# Redesigning a minibinder against a RelE/ParE family toxin

The target is a type II toxin-antitoxin system RelE/ParE family toxin from Zhongshania.

Target sequence: MNLIFMDEALDDIETIRDFLAQVGAIQVDGLVGEIYNAAERLVGFPEIGVRVNNSKEWGDVLDFFSAHYCLRYACYQNALYILRVWHQKENERNL

Starting minibinder: MQIFILIRRRRLKDKKGELKDYIITTRVYRDKDGTYSAITEYIDEDGNIKTKYKHYKNPYDIL

This is the structural model for those sequences.
Amino acid sequence: MNLIFMDEALDDIETIRDFLAQVGAIQVDGLVGEIYNAAERLVGFPEIGVRVNNSKEWGDVLDFFSAHYCLRYACYQNALYILRVWHQKENERNL
Amino acid sequence: MQIFILIRRRRLKDKKGELKDYIITTRVYRDKDGTYSAITEYIDEDGNIKTKYKHYKNPYDIL
């Protein structure tokens, strides 16, 4: 099953990088790596998310909640599409 | 070995000045030495297919 990041998810990730850099986060690349690792987990277990919608374009759309991120995804034509990414509440946000 | 794909949609002007939607595809591969290569295909303003190459250390550095 191919892993595919769509343009809106890529824009979401860029926004997260900018936010983390703006607030002085120490390991911006490591935090983005958590998004990648979560997406790889979904390739192995695409059913673990919570169904949130049915789309004409994607079919069933699901959300997966990791420690810092929510990944919105769909399985379509034997590929896992990452559609959106949001940063959840930060357990380690420091000022 | 191909590990993931990035798909970006861009609106670019063609030769006639009309805005057209183009799909930019980046394929990411793990190289034999444990580093990563990204190959991006896109269409330029003249409608020609172009390829860009990037090499990097971590799979998520391109995200």

Every structure and every change in binding described here is a computational prediction, not an experimental observation.

Step 1. Introducing I5Y into the starting binder lowers its predicted affinity for the target. Ile5 sits in the binder's first strand, where it forms backbone hydrogen bonds with target Leu3 and Phe5 and rests against target Ile4. Tyrosine keeps all of this and also reaches target Asn2, so the contacts alone don't explain the loss. One possibility is that a compact, branched side chain suits these paired strands better than a large aromatic ring. The starting design remains the current lead.

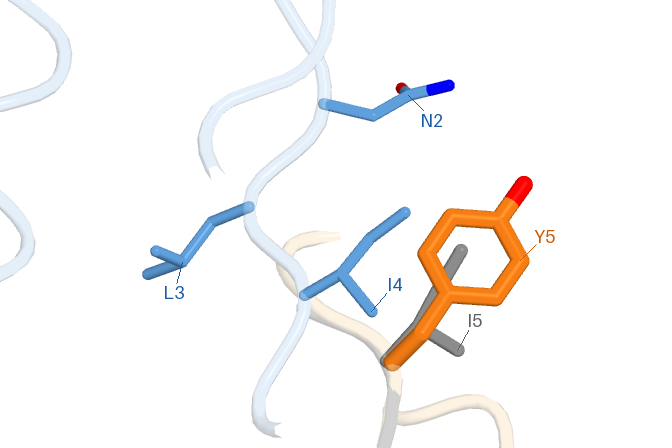
I5Y beside target Asn2, Leu3 and Ile4, with the old side chain in gray, the new one in orange and target residues in blue. Only one of the repeated predictions is pictured each time, with dashes for its possible hydrogen bonds; the text goes by what most predictions agree on, which may be fewer bonds.

Step 2. When F4R and L6V are introduced into the current lead, predicted binding is greatly weakened, and the binder can no longer be placed reliably. Both positions are in the first strand: Phe4 lies against target Leu3, Phe5 and Tyr36, and Leu6 against target Phe5 and Leu10. Arginine brings a charge to this hydrophobic patch, while valine has less reach than leucine. Either could be responsible, and neither is kept.

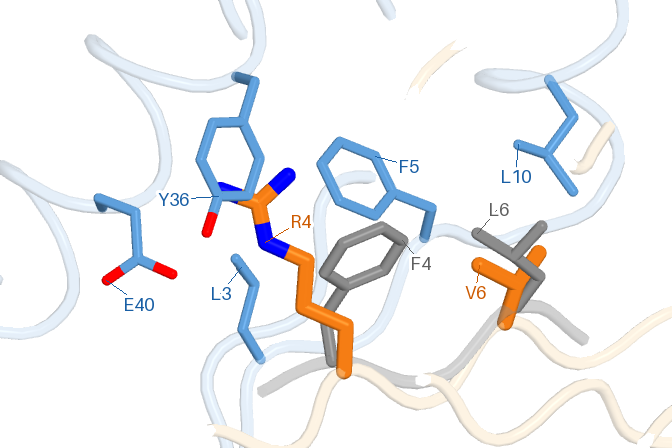
F4R and L6V laid onto the earlier design's pose, with target Leu3, Phe5, Leu10 and Tyr36.

Step 3. The variant carrying I7R and R8I is predicted to bind far less avidly than the current lead, and its position on the target is uncertain. In the binder's first strand, Ile7 touches target Ile4 and Met6 and pairs its backbone with target Phe5 and Asp7, while Arg8 leans on target Leu10. Neighboring side chains on a strand point in opposite directions, so the swap moves the charge to the other face, probably beside those nonpolar partners of Ile7. The pair is dropped.

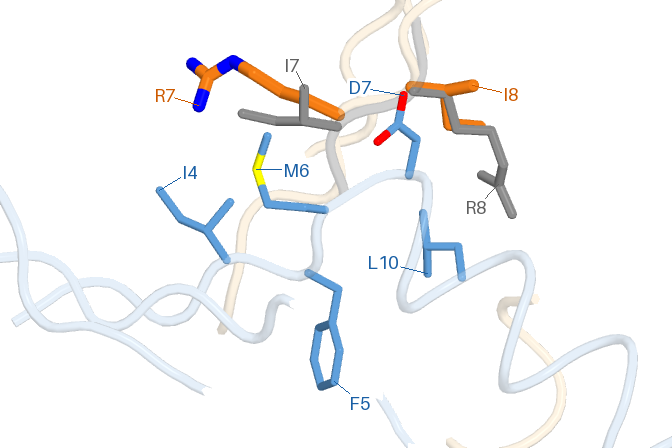
I7R and R8I overlaid on the earlier pose, with target Ile4, Phe5, Met6, Asp7 and Leu10.

Step 4. Next come F4K and Y60N, and the result is modelled as a much looser binder than the current lead, with no dependable placement. Lysine puts a charge where Phe4 meets target Leu3, Phe5 and Tyr36. Tyr60, in the binder's C-terminal loop, covers target Asp29, Gly33 and Tyr36, and its backbone hydrogen-bonds to target Arg17. Asparagine is probably too small and polar to cover the same surface. Both rings are removed at once, so their costs can't be separated, and the lead stands.

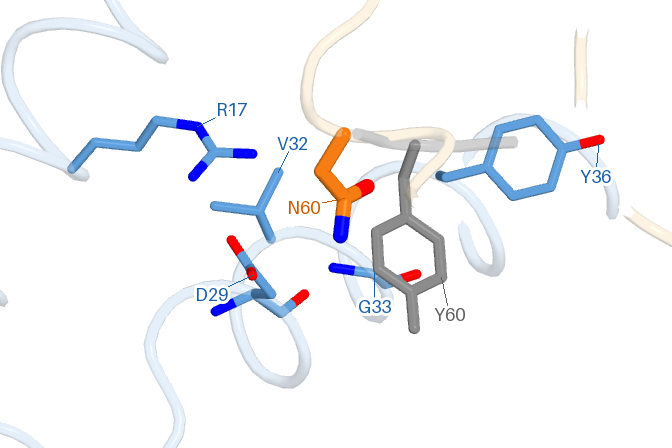
Y60N laid onto the earlier pose, with target Arg17, Asp29, Val32, Gly33 and Tyr36.

Step 5. In this binder, L63D sharply reduces predicted binding. Leu63, the binder's C-terminal residue, nestles against target Phe5 and Ile13 and makes a backbone hydrogen bond to target Arg17. With aspartate there, no convincing complex emerges. A carboxylate is costly to pull out of water, and this spot seems to need a nonpolar side chain even with an arginine nearby. Leucine stays.

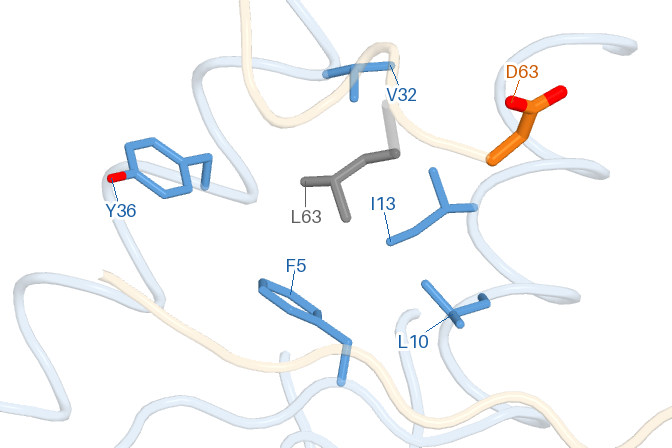
L63D overlaid on the earlier pose, with target Phe5, Leu10, Ile13, Val32 and Tyr36.

Step 6. Introducing H55N and D61E increases the binder's predicted affinity. Asp61, in the binder's C-terminal loop, sits close to another negative charge, target Asp29. Glu61 instead grazes target Arg17, and binder Leu63 gains a contact with target Tyr36. Position 55, in the fourth strand, has no lasting contact with the target before or after. Relief of charge repulsion is a plausible explanation, though neither substitution is tested alone. Both go into the new lead.

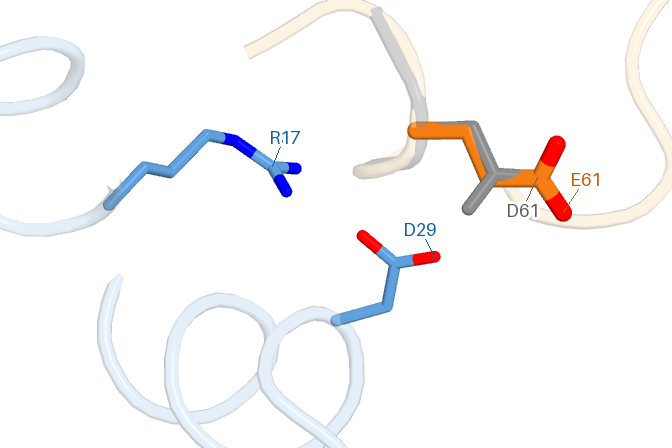
D61E with target Arg17 and Asp29.

Step 7. When L63R is introduced into the current lead, computed binding becomes much weaker. Leu63 touches target Phe5, Ile13 and Tyr36, whereas arginine leaves them and lies against target Arg17, one positive charge beside another. The backbone hydrogen bond to Arg17 disappears, and binder Pro59 loses its contact with target Tyr36. Taken with L63D, this suggests that the site needs hydrophobic packing and accepts neither charge. The lead is unchanged.

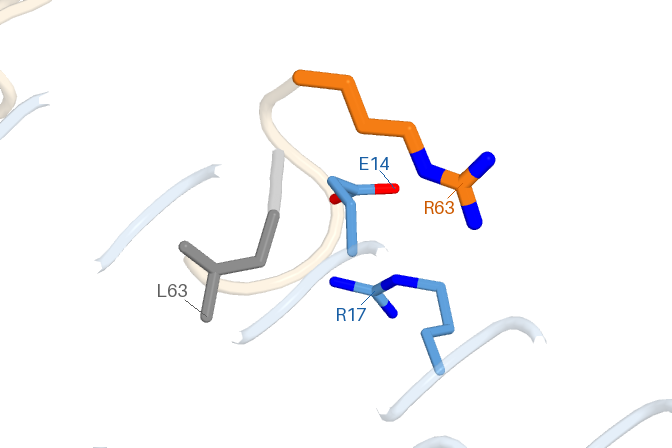
L63R with target Glu14 and Arg17, the old binder laid onto the new pose.

Step 8. The variant with I3V and P59F is expected to bind about as well as the current lead. In the binder's loop, Pro59 touches only target Tyr36, while phenylalanine also spreads over Val32 and Gly33. Binder Tyr60 and Leu63 pick up target Val32, and binder Ile5 reaches target Asn2. However, Tyr60 and Leu63 both lose target Tyr36, and Leu63 also loses target Ile13. In the first strand, Ile3 brushes target Leu3 and Tyr36, and valine brushes only Leu3. Gains and losses may simply cancel, and neither substitution is carried forward.

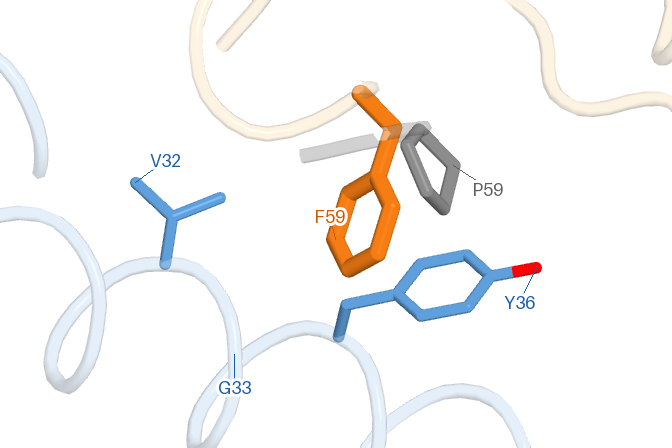
P59F with target Val32, Gly33 and Tyr36.

Step 9. Here the substitutions are I5F and R8K, and the prediction is a far looser binder than the current lead, without a trustworthy bound arrangement. In the lead's first strand, Ile5 pairs with the target backbone and touches target Ile4, and Arg8 rests on target Leu10. Phenylalanine may share tyrosine's difficulty at position 5. Lysine keeps the charge at position 8 but changes the shape, so it could contribute too. Both are discarded.

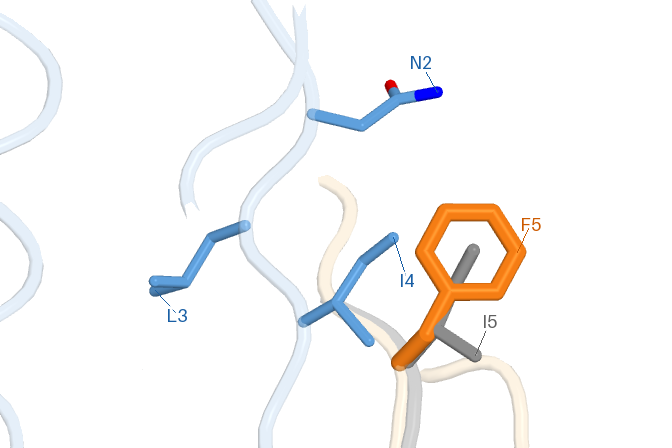
I5F with target Asn2, Leu3 and Ile4.

Step 10. In this binder, Q2L and E45D together boost predicted binding. Position 2, early in the first strand, only skims target Asn2 as either glutamine or leucine. Position 45 lies in a loop and makes no persistent target contact with either acid. The contacts don't account for the gain, which might come from within the binder's own fold. The pair joins the lead.

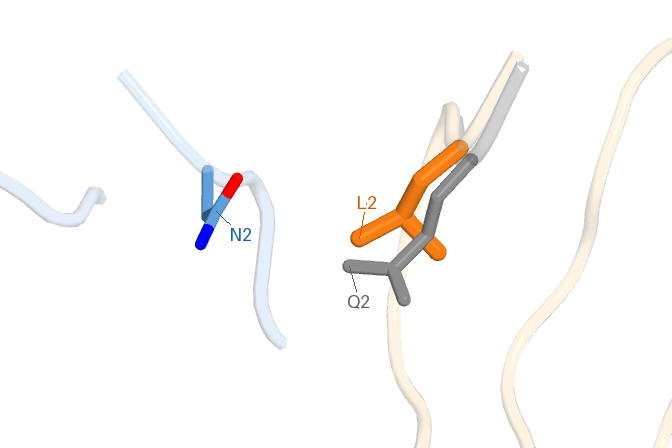
Q2L with target Asn2.

Step 11. Introducing R8H decreases the binder's computed affinity. Histidine touches target Leu10, as arginine does, but the salt bridge to target Asp7 passes from binder Arg10 to binder Arg9. The shorter, mostly neutral side chain may shift this end of the first strand, or offer less attraction to the target's nearby acidic residues. The lead keeps Arg8.

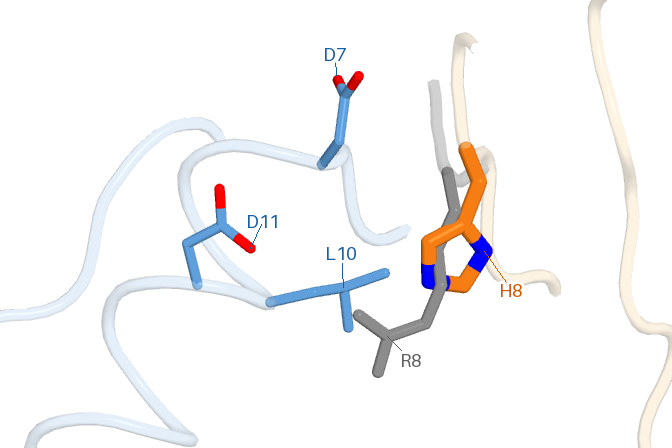
R8H with target Asp7, Leu10 and Asp11.

Step 12. When I3V and I5M are introduced into the current lead, modelled binding falls steeply. Val3 retains isoleucine's light touch on target Leu3 and Tyr36. Met5 keeps the backbone hydrogen bonds but no longer packs against target Ile4. Farther along the binder, Arg9 loses its contact with target Asp7, and Arg10 loses its salt bridge to that residue. Flexible methionine may brace the strand less well than isoleucine, although a contribution from I3V can't be excluded. Neither is kept.

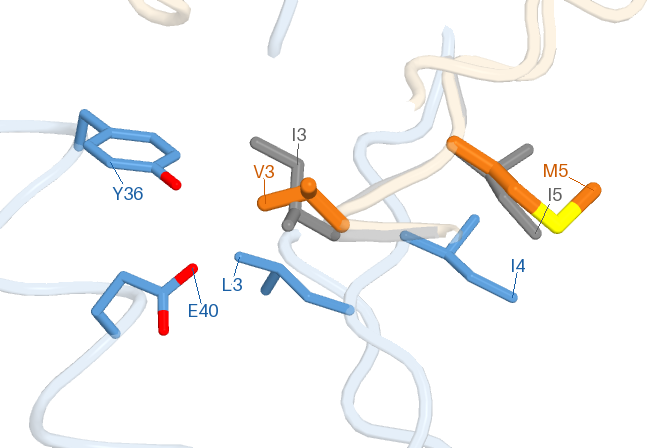
I5M and I3V with target Leu3, Ile4, Tyr36 and Glu40.

Step 13. The P59L variant is predicted to bind more avidly than the current lead. Leucine keeps proline's contact with target Tyr36, and the surrounding loop resettles: binder Tyr60 trades target Gly33 and Tyr36 for Val32, which binder Leu63 now touches too. Binder Ile5 also reaches target Asn2. Unlike in the variant containing P59F, Leu63 holds on to target Ile13. Leucine may free the loop from proline's rigidity without the crowding of an aromatic ring. This becomes the current lead.

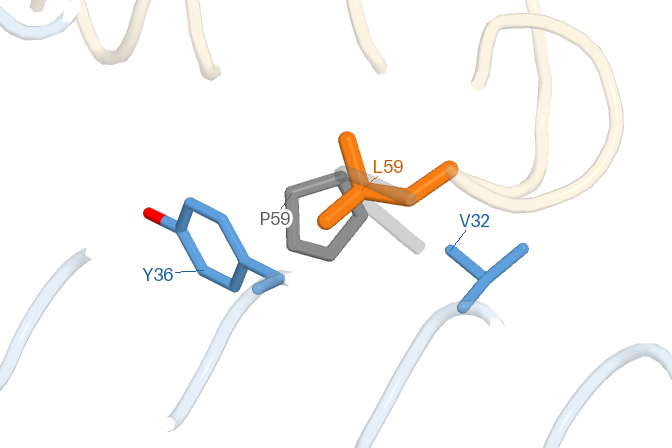
P59L with target Val32 and Tyr36.

Step 14. This step pairs I5V with L6E, and the result is computed to be a much looser binder than the current lead, with no reliable placement. In the lead's first strand, Ile5 touches target Asn2 and Ile4, and Leu6 meets target Phe5 and Leu10. Valine is a modest trim, whereas glutamate would press a charge against a hydrophobic surface. That makes L6E the likelier cause, though it isn't tested alone. The lead stands.

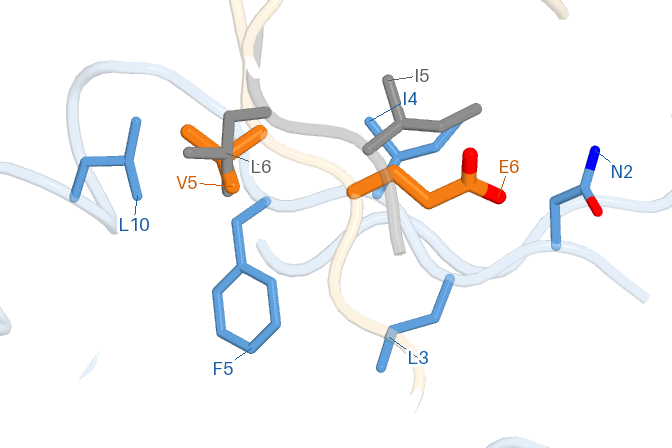
I5V and L6E laid onto the earlier pose, with target Asn2, Leu3, Ile4, Phe5 and Leu10.

Step 15. In this binder, T40I strengthens predicted binding. Position 40 is in the third strand, and neither residue there holds a contact with the target. The interface merely loses the touch between binder Ile5 and target Asn2, which doesn't explain the gain. Isoleucine suits strands and is more hydrophobic than threonine, so it may steady the binder's fold. It is carried forward.

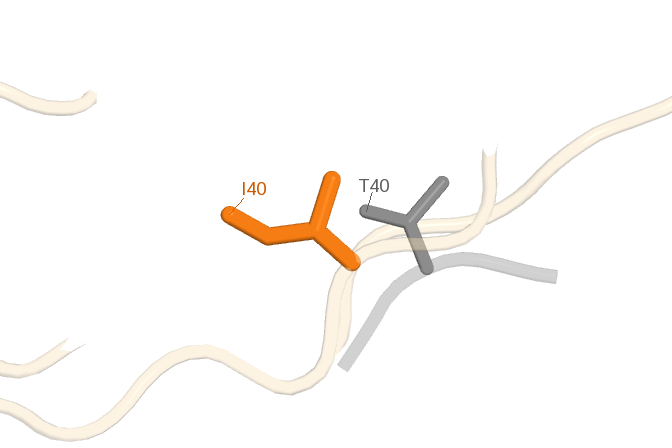
T40I, with no target residue close enough to be drawn.

Step 16. Introducing Y22I leaves the binder's predicted affinity essentially unchanged. Position 22, in the second strand, makes no sustained target contact as tyrosine or isoleucine. Elsewhere, binder Ile5 regains target Asn2 while binder Ile7 loses target Ile4, an exchange that seems to matter little overall. The lead keeps Tyr22.

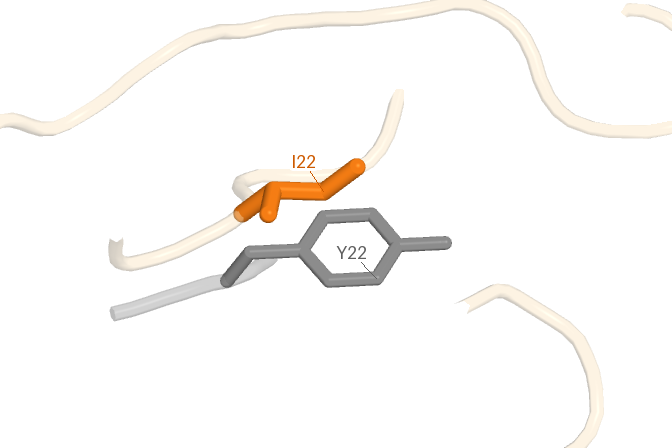
Y22I, with no target residue near enough to appear.

The best design is the lead from step 15, which carries Q2L, T40I, E45D, H55N, P59L and D61E. It is predicted to bind far better than the starting design, and its interface is modelled with confidence.

Final sequence: MLIFILIRRRRLKDKKGELKDYIITTRVYRDKDGTYSAIIEYIDDDGNIKTKYKNYKNLYEIL

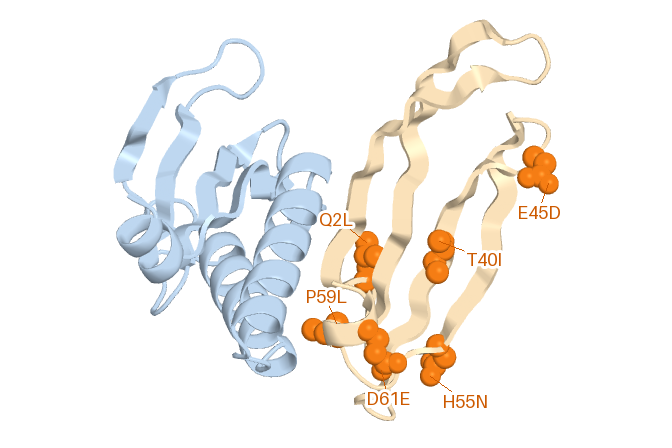
The whole final complex, with the target in pale blue, the binder in pale orange and side chains that differ from the start as orange spheres.

So what does this target want from a binder? The predictions favor a strand that pairs with the target's backbone at Leu3, Phe5 and Asp7. On one face, binder Phe4 and Leu6 supply large hydrophobic side chains for target Leu3, Phe5, Leu10 and Tyr36. On the other, branched Ile5 and Ile7 cover target Ile4 and Met6. Arginines follow: binder Arg8, preferred over histidine, rests on target Leu10, and binder Arg9 forms a salt bridge with target Glu8 in the final model.

The predictions also favor a largely hydrophobic C-terminal loop against the target's helices. Binder Leu59 meets target Tyr36, Tyr60 covers target Val28, Asp29 and Val32, and Leu63 sits among target Phe5, Ile13 and Val32. The backbones of Tyr60 and Leu63 hydrogen-bond to target Arg17. Away from the interface, isoleucine is preferred at binder position 40, possibly because it supports the fold.

The clearest things to avoid, going by these predictions, are a charged side chain at binder position 63 and tyrosine at position 5. With less certainty, because the substitutions come in pairs, they also argue against other replacements for Ile5, charges at positions 4, 6 and 7, a small polar residue at 60, and an aspartate at 61 close to target Asp29.